The target is a single-stranded DNA-binding protein with this sequence: MSIASKNWKVQHDKMPPGARLRVTGTVSVNHPGIEPVLVRAAVQTTSTSLALNLELQTKDGVFPQVVCDKDVRFEVAANDQMTYVDIFHDGRLLTRITDILITH

The starting design is an 83-residue minibinder: NIPSGAELKRIRELKAEMKKQLARAQKLLKKAIAKGDKRSQKVLRELIRILNADIDEDLPAALLAEGAKNAKKILDGQEAKLN

In silico complex, binder last:
């Protein structure tokens, strides 16, 4: 089952003092108590790509069952050229982002 | 832009290798489960999903080759750990 998501953007910001890779997107969650989080995957197979896990963290409490859109972001130091970012959820590729905006 | 015939042949060869790596990873995952090695299980599950993604998606041969090389390194390390 895929999770609904949209507006994925990747910026490779090469401004001093060090290059940063910034990933943002919007994830639809079933209720407000679900917090989507991007974390770096433990396994990386290339030097020019980044694999991220989209994890859903459930807050304690009782929540109205209202679908919500929530923003996620991830940022890491990235000095190598980057060609794509993979977002994985539940062991499946959710999206591969190949349009990377390079800024100086 | 259409890859050359040589490029297409190389991609097919690399994906065939990755399918073999996928089967090897699945065997090692079963062994990691049997031994209760949760760290190895995590590594192998993440490698399996990356191999599936690379087999299913369009990548240039150079990127597939780097992925296959690093997948082999990970599998060799996991096999040594689990044997």
């Amino acid at each position: 089952m895929s999770i609904a998501s949209k507006n994925w953007k990747v910026q490779h910001d090469k401004m001093p003092p060090g290059a940063r890779l910034r990933v943002t997107g919007t994830v639809s969650v079933n209720h407000p108590g679900i917090e989507p989080v991007l974390v770096r995957a433990a396994v990386q197979t290339t030097s020019t790509s980044l694999a991220l896990n989209l994890e859903l963290q459930t807050k304690d409490g009782v929540f109205p069952q209202v679908v919500c859109d929530k923003d996620v972001r991830f940022e890491v130091a990235a000095n190598d050229q980057m060609t794509y970012v993979d977002i994985f959820h539940d062991g499946r590729l959710l999206t591969r982002i190949t349009d990377i905006l390079i800024t100086h | 832009n259409i890859p050359s015939g040589a490029e297409l042949k190389r991609i097919r060869e690399l994906k065939a290798e990755m399918k073999k790596q996928l089967a090897r990873a699945q065997k090692l995952l079963k062994k990691a489960i049997a031994k209760g090695d949760k760290r190895s299980q995590k590594v192998l599950r993440e490698l399996i999903r990356i191999l599936n993604a690379d087999i299913d998606e369009d990548l240039p041969a150079a990127l597939l080759a780097e992925g296959a090389k690093n997948a082999k390194k990970i599998l060799d390390g996991q096999e040594a750990k689990l044997n």

The site combines loop and strand. Target loop residues Ala41 to Val43 and Thr45 to Thr48 offer small side chains and backbone groups for hydrogen bonding. The strands present Asn53, Tyr84, Asp86, Phe88, Leu93 and Arg96, with Thr83 and Gly91 in adjoining loops. The binder meets this surface with helix 2, helix 3 and the loop between them.

All structures and binding outcomes here are predictions from modelled interfaces, not measurements. Each mutant is made from, and compared with, the best design so far, called the template.

## Mutant 1: Glu46Val

Glu46Val is predicted to be a severely compromised binder. In the template, Glu46 on helix 2 lies against target Ala41, Ala42 and Val43, and hydrogen-bonds to target Asn53 and the backbone of Ala42 and Val43. With valine, no reliable bound arrangement emerges. A short hydrocarbon side chain cannot make those bonds, which probably costs the binder an anchor.

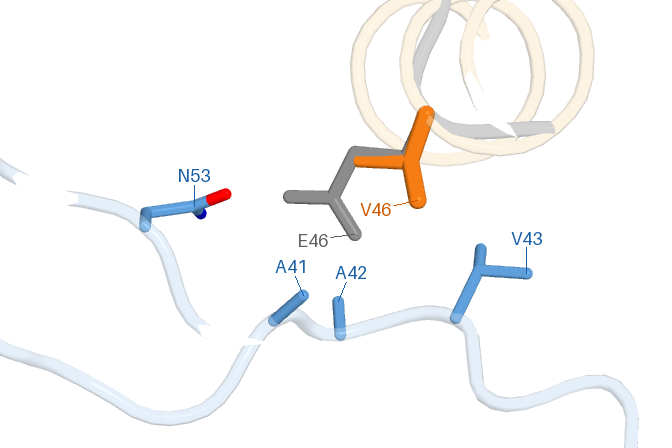
Glu46Val laid onto the template's pose, with the old side chain gray, the new one orange, and target Ala41, Ala42, Val43 and Asn53 blue. Here and below, any dashes link polar atoms that lie close in one sampled model; a bond that most other predictions lack is treated as absent in the text.

## Mutant 2: Glu46Gln

With Glu46Gln, predicted binding moves downward. Glutamine keeps the bond to target Asn53 and still rests on target Ala41 and Val43, but the backbone bonds disappear, as does the bond from binder Arg49 to Asn53. Backbone NH groups need acceptors, so replacing a carboxylate oxygen with an amide NH2 likely spoils the match to this loop.

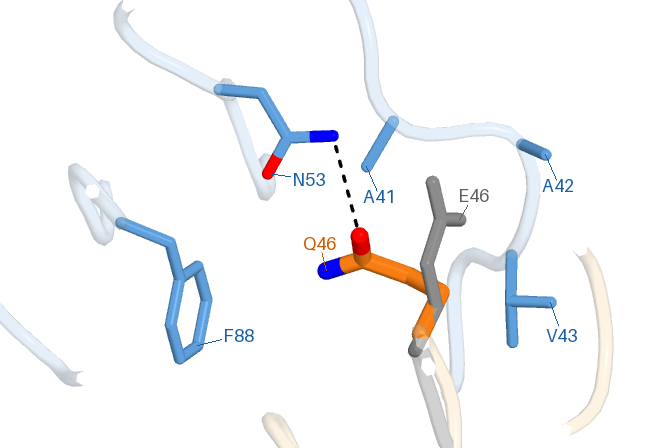
Glu46Gln with target Ala41, Ala42, Val43, Asn53 and Phe88.

## Mutant 3: Asp54Tyr

Asp54Tyr greatly weakens predicted binding. Asp54, on helix 2, forms a salt bridge with target Arg96 while sitting near the like-charged target Asp86. Tyrosine removes both the attraction and the repulsion, and the complex can no longer be modelled with confidence. The salt bridge seems worth more than the repulsion costs, though the ring's bulk may also matter.

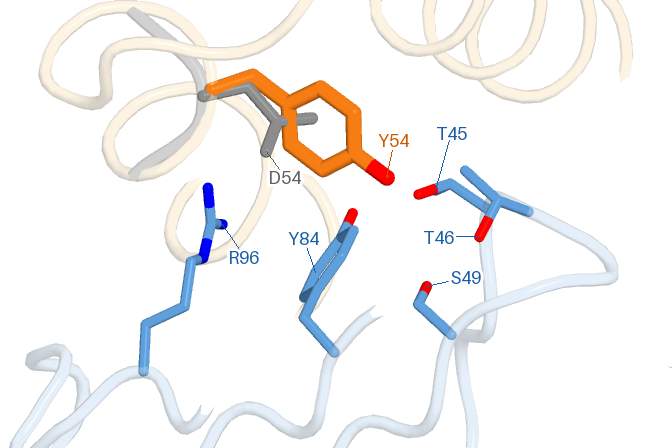
Asp54Tyr laid onto the template's pose, near target Thr45, Thr46, Tyr84 and Arg96.

## Mutant 4: Ile74Thr

Judged against the template, Ile74Thr has a much looser predicted hold on the target. Ile74, on helix 3, only grazes target Val43 and Thr45, yet the mutant's placement is uncertain. Such slight contacts do not explain the loss. Perhaps isoleucine supports the binder's own hydrophobic packing in a way that the smaller, polar threonine cannot.

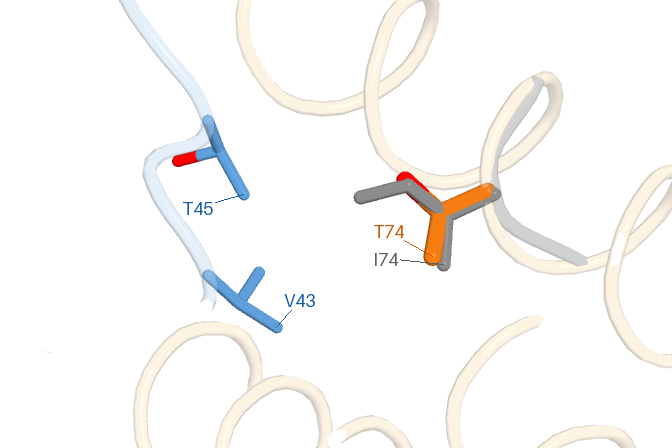
Ile74Thr beside target Val43 and Thr45.

## Mutant 5: Leu47Tyr/Glu57Leu

Leu47Tyr/Glu57Leu behaves in the model as a far poorer binder, with no dependable position on the target. In the template, Leu47 on helix 2 brushes target Val43 and Thr45, while Glu57 in the binder's loop lies against target Leu93 and Arg96. The mutant adds a bulky polar ring at one position and removes a negative charge near arginine at the other. Their effects cannot be separated here.

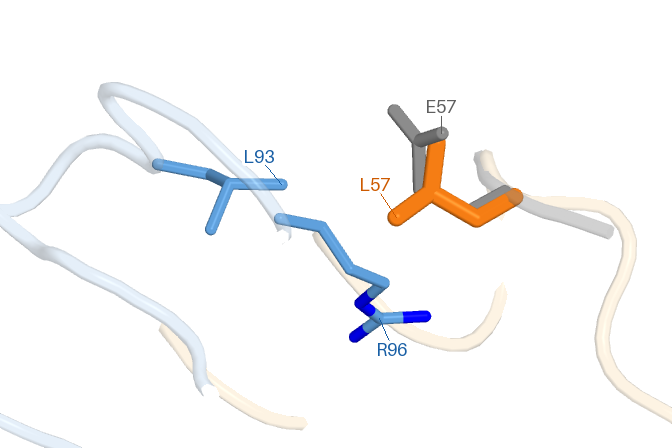
Glu57Leu laid onto the template's pose, with target Leu93 and Arg96.

## Mutant 6: Gly67Tyr

For Gly67Tyr, the direction of predicted binding is steeply downward. Gly67, on helix 3, makes only glancing contact with target Thr45 and Thr46, and the tyrosine mutant yields no convincing complex. A large, rigid aromatic ring may simply not fit between the helix and this target loop.

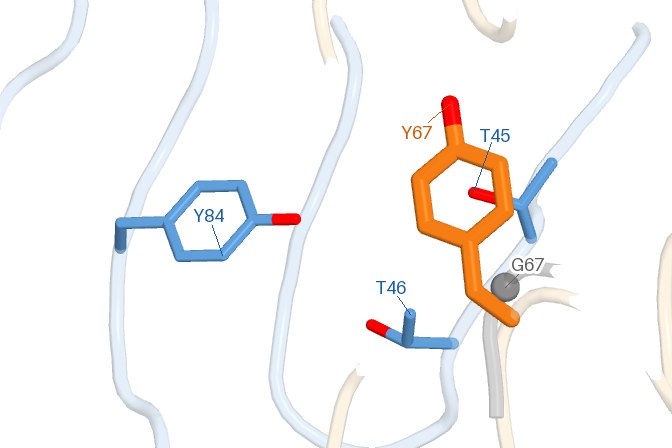
Gly67Tyr with target Thr45, Thr46 and Tyr84.

## Mutant 7: Ile74Gln

Ile74Gln is expected to weaken binding sharply. Isoleucine's light contact with target Val43 and Thr45 again gives way to an uncertain complex. A short polar side chain and a longer one have now both fared badly, suggesting that this position needs hydrophobic character.

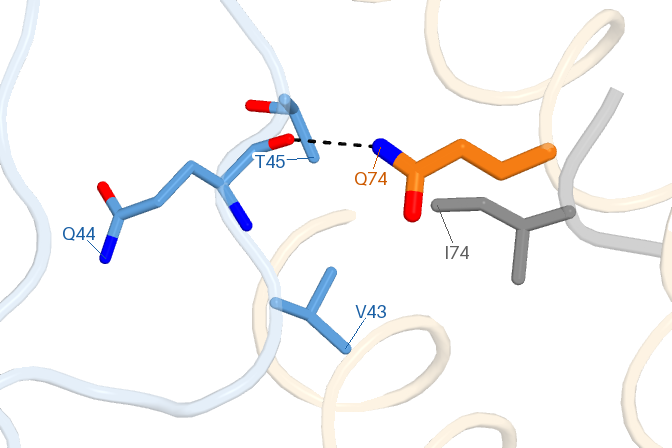
Ile74Gln beside target Val43, Gln44 and Thr45.

## Mutant 8: Glu66Asn

Compared with the template, Glu66Asn has a far looser modelled grip. Glu66, on helix 3, rests against target Thr46 and hydrogen-bonds to both the backbone and the side chain of target Ser47. The mutant cannot be placed reliably. Asparagine is shorter and neutral, so lost reach, lost charge or both could be responsible.

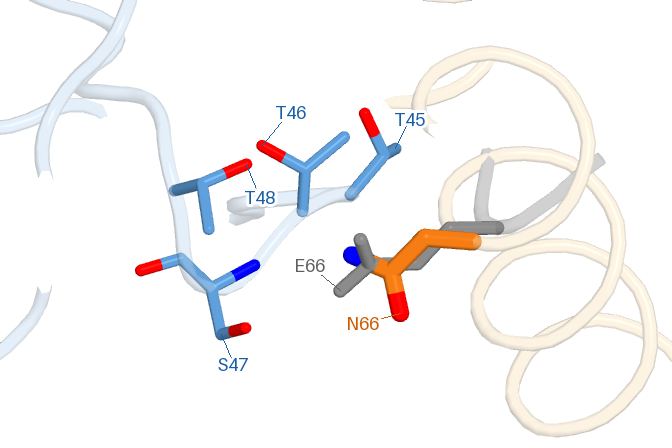
Glu66Asn with target Thr45, Thr46, Ser47 and Thr48.

## Mutant 9: Arg49Leu

Arg49Leu is computed to be a poorer binder. Arg49, on helix 2, lies against target Phe88 and Gly91 and hydrogen-bonds to target Asn53. Leucine keeps the packing and gives up the bond. That does not establish the bond as the cause, since leucine also introduces a branched shape that may sit less comfortably here.

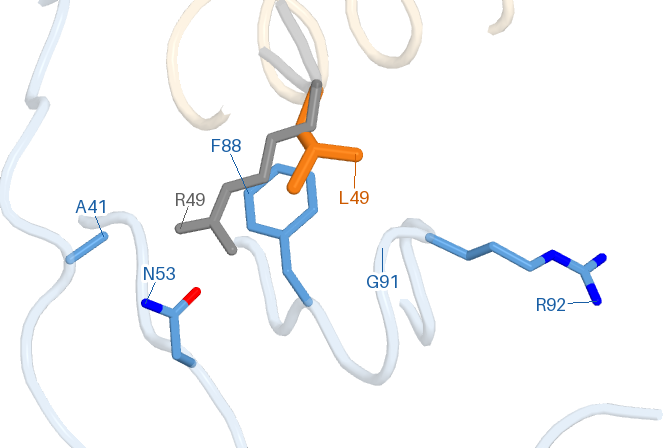
Arg49Leu near target Asn53, Phe88, Gly91 and Arg92.

## Mutant 10: Leu63Tyr

Leu63Tyr sends predicted binding downward. Leu63, on helix 3, lightly touches target Thr46, Thr48, Thr83 and Tyr84, whereas tyrosine settles against Thr83 alone. The contacts give no clear reason for the decline, although an aromatic ring may be an awkward fit among these hydroxyl-bearing residues.

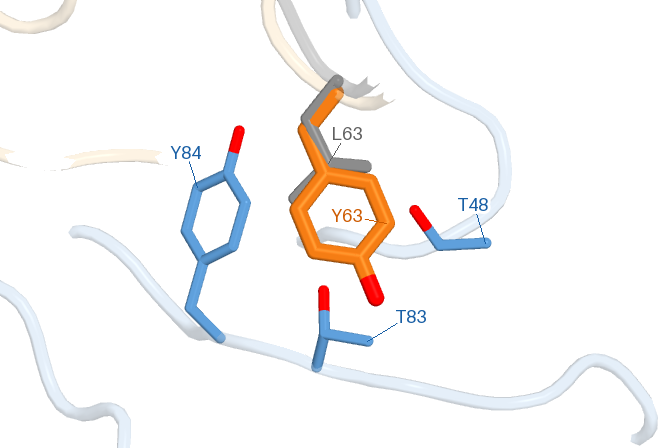
Leu63Tyr with target Thr48, Thr83 and Tyr84.

## Mutant 11: Lys42Ala

The predicted effect of Lys42Ala is to weaken binding. Lys42, on helix 2, just reaches target Ala42, and alanine makes no persistent contact with the target. So small a change hardly accounts for the result. Lysine's charge, or its interactions within the binder, may contribute.

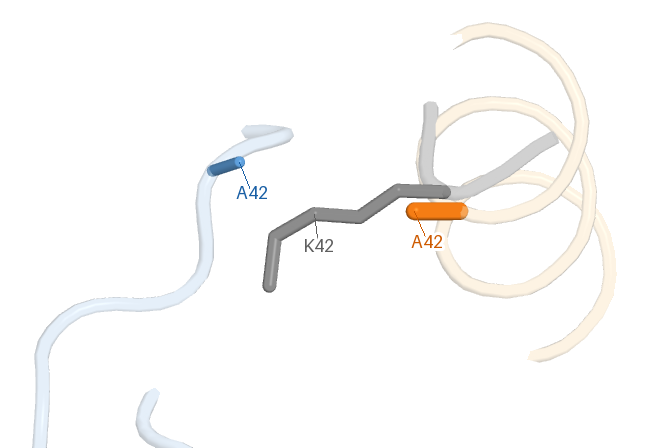
Binder substitution Lys42Ala beside target Ala42.

## Mutant 12: Ile50Val

Relative to the template, Ile50Val is predicted to hold the target much more loosely. Ile50, on helix 2, packs against target Val43 and Thr45 in the loop and Phe88 on a strand, bridging both parts of the site. Valine is only one carbon smaller, yet it leaves no well-defined complex. The hydrophobic fit here appears to depend on isoleucine's full length.

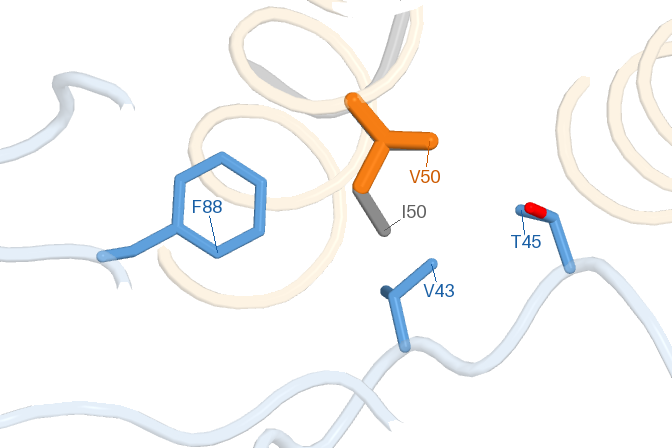
Ile50Val with target Val43, Thr45 and Phe88.

## Mutant 13: Glu66Gln

Glu66Gln is modelled as a greatly impaired binder. Glutamine is long enough to reach target Thr46 and Ser47 as glutamate does, but no trustworthy bound structure results. Read alongside Glu66Asn, this points to the carboxylate itself, a strong acceptor for serine's hydroxyl and backbone NH. The starting design remains the template.

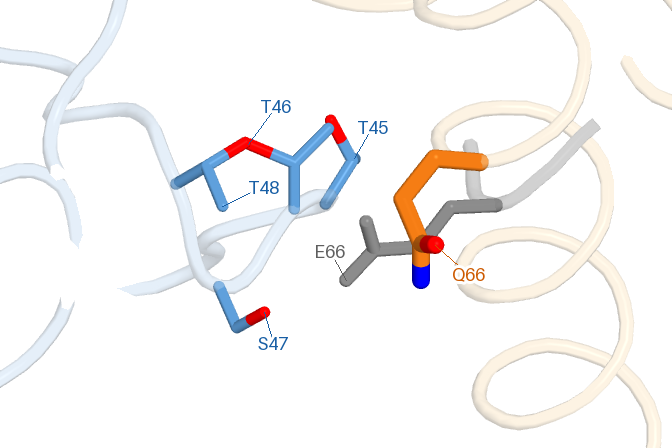
Glu66Gln with target Thr45, Thr46, Ser47 and Thr48.

## Mutant 14: Glu57Ser/Leu63Glu

With Glu57Ser/Leu63Glu, predicted binding moves upward. Ser57 gives up glutamate's packing against target Leu93 and Arg96, keeping only a faint touch on Arg96. Glu63 replaces leucine's scattered light contacts with a hydrogen bond to target Thr83. A polar partner for that threonine is a plausible source of the gain, but neither substitution is tested alone. Both are carried forward in the new template.

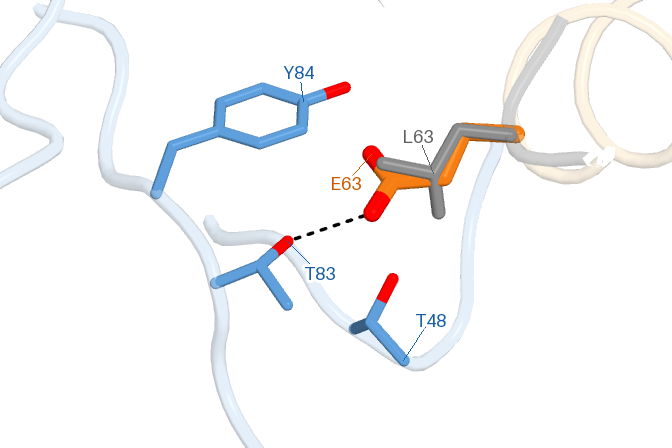
Leu63Glu with target Thr48, Thr83 and Tyr84.

## Mutant 15: Glu66Arg

Glu66Arg weakens computed binding by a wide margin. Arginine only skims target Thr46 and Thr48, and the bonds to Ser47 vanish. Elsewhere, binder Glu46 loses its bond to target Asn53, and binder Asp54 comes close to target Asp86. A positively charged donor apparently cannot replace a negatively charged acceptor here, and the disturbance seems to spread across the interface.

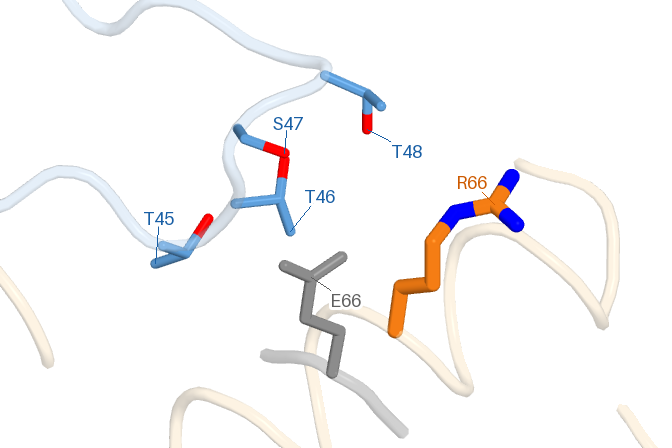
Glu66Arg with target Thr45, Thr46, Ser47 and Thr48.

## Mutant 16: Gly67Leu

Judged against the template, Gly67Leu has a firmer predicted hold. Like glycine, leucine only brushes target Thr45 and Thr46, but its surroundings shift. Binder Glu66 gains packing against target Ser47, while binder Asp54 draws near target Asp86. Binder Ala53 and Leu59 lose their packing on target Phe88 and Arg96, respectively.

These mixed changes do not settle the cause. Leucine favors a helix much more than glycine does and may steady helix 3, while fitting a space that tyrosine's ring apparently cannot. Leu67 joins the template.

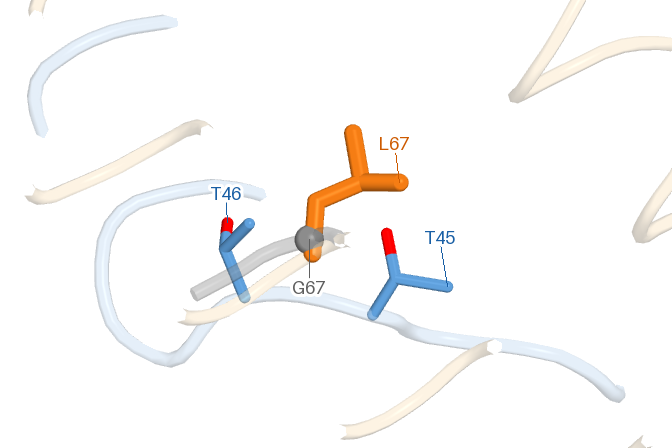
Gly67Leu beside target Thr45 and Thr46.

## Mutant 17: Leu47Phe

Leu47Phe is predicted to be a much poorer binder. Leucine's marginal contact with target Val43 and Thr45 gives way to a complex that cannot be confidently modelled. Unlike the earlier tyrosine, this aromatic substitution comes alone, so the loss belongs to position 47. The target contacts explain little, but a ring may crowd the binder's own packing.

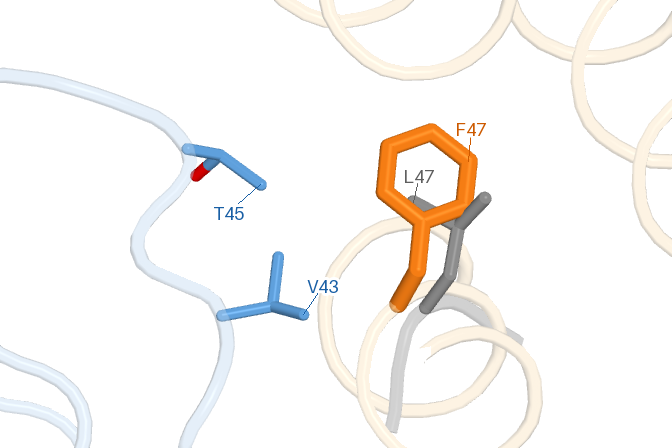
Leu47Phe beside target Val43 and Thr45.

## Mutant 18: Asp54Leu

For Asp54Leu, expected binding falls steeply. Leucine cannot form the salt bridge to target Arg96, and the binder finds no reliable placement. Since tyrosine and leucine both fare badly, the lost negative charge is the simplest shared explanation. Relieving the repulsion from target Asp86 does not appear to compensate.

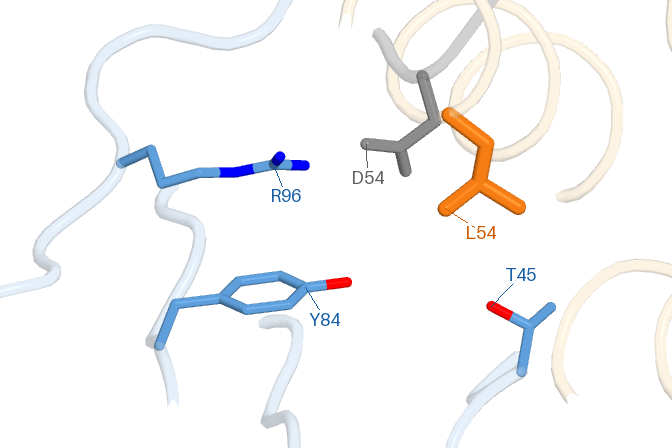
Asp54Leu laid onto the template's pose, with target Thr45, Tyr84 and Arg96.

## Mutant 19: Arg49Ala

Arg49Ala strengthens predicted binding. Alanine stays against target Phe88 and Gly91 and loses the bond to Asn53, just as leucine does, so the contacts cannot explain their opposite outcomes. The bond is evidently dispensable in this template. A small, helix-favoring residue may fit best against Phe88, although leucine is tested only on the starting design. Ala49 is kept.

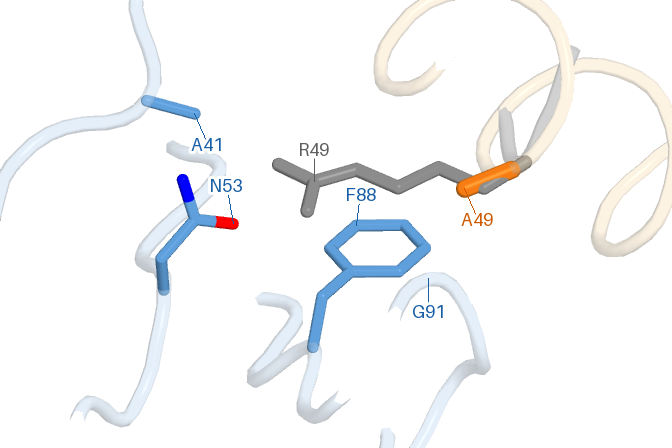
Arg49Ala with target Ala41, Asn53, Phe88 and Gly91.

## What the predictions favor

The best design of the series is Arg49Ala/Glu57Ser/Leu63Glu/Gly67Leu. Its interface is modelled with confidence, and it ranks far above the start in predicted binding.

Its sequence is: NIPSGAELKRIRELKAEMKKQLARAQKLLKKAIAKGDKRSQKVLRELIAILNADIDSDLPAAELAELAKNAKKILDGQEAKLN

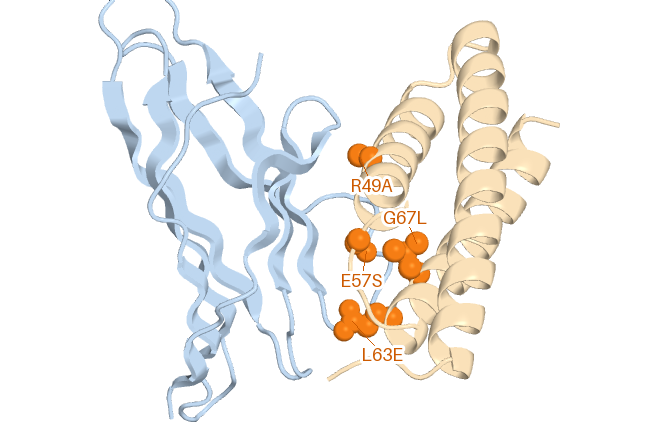
The whole final complex, with the target pale blue, the binder pale orange, and side chains that differ from the start as orange spheres.

The predictions favor a binder anchored by carboxylates. Binder Glu46 engages target Asn53 and the backbone of target Ala42 and Val43, Glu66 engages target Ser47, and Asp54 pairs with target Arg96. Every replacement tried at these positions lowers predicted binding, even glutamine for glutamate.

Between these anchors, the models favor closely fitted aliphatic side chains. Binder Ile50 spans target Val43, Thr45 and Phe88, and a small Ala49 lies against target Phe88 and Gly91. In the final complex, binder Leu67 packs against target Thr45, and Glu63, favored together with Ser57, bonds to target Thr83. Other contacts are present but untested by substitution: binder Val43 with target Val43, Ala53 with target Phe88 and Leu93, Leu59 with target Tyr84, and Asn70 with the backbone of target Thr45.

On the binder, the predictions argue against neutralizing or reversing the acidic anchors, shortening Ile50, putting leucine at 49, and placing aromatic rings at 47, 63 or 67. They also favor keeping Lys42, Leu47 and a hydrophobic Ile74, even though these residues hardly touch the target.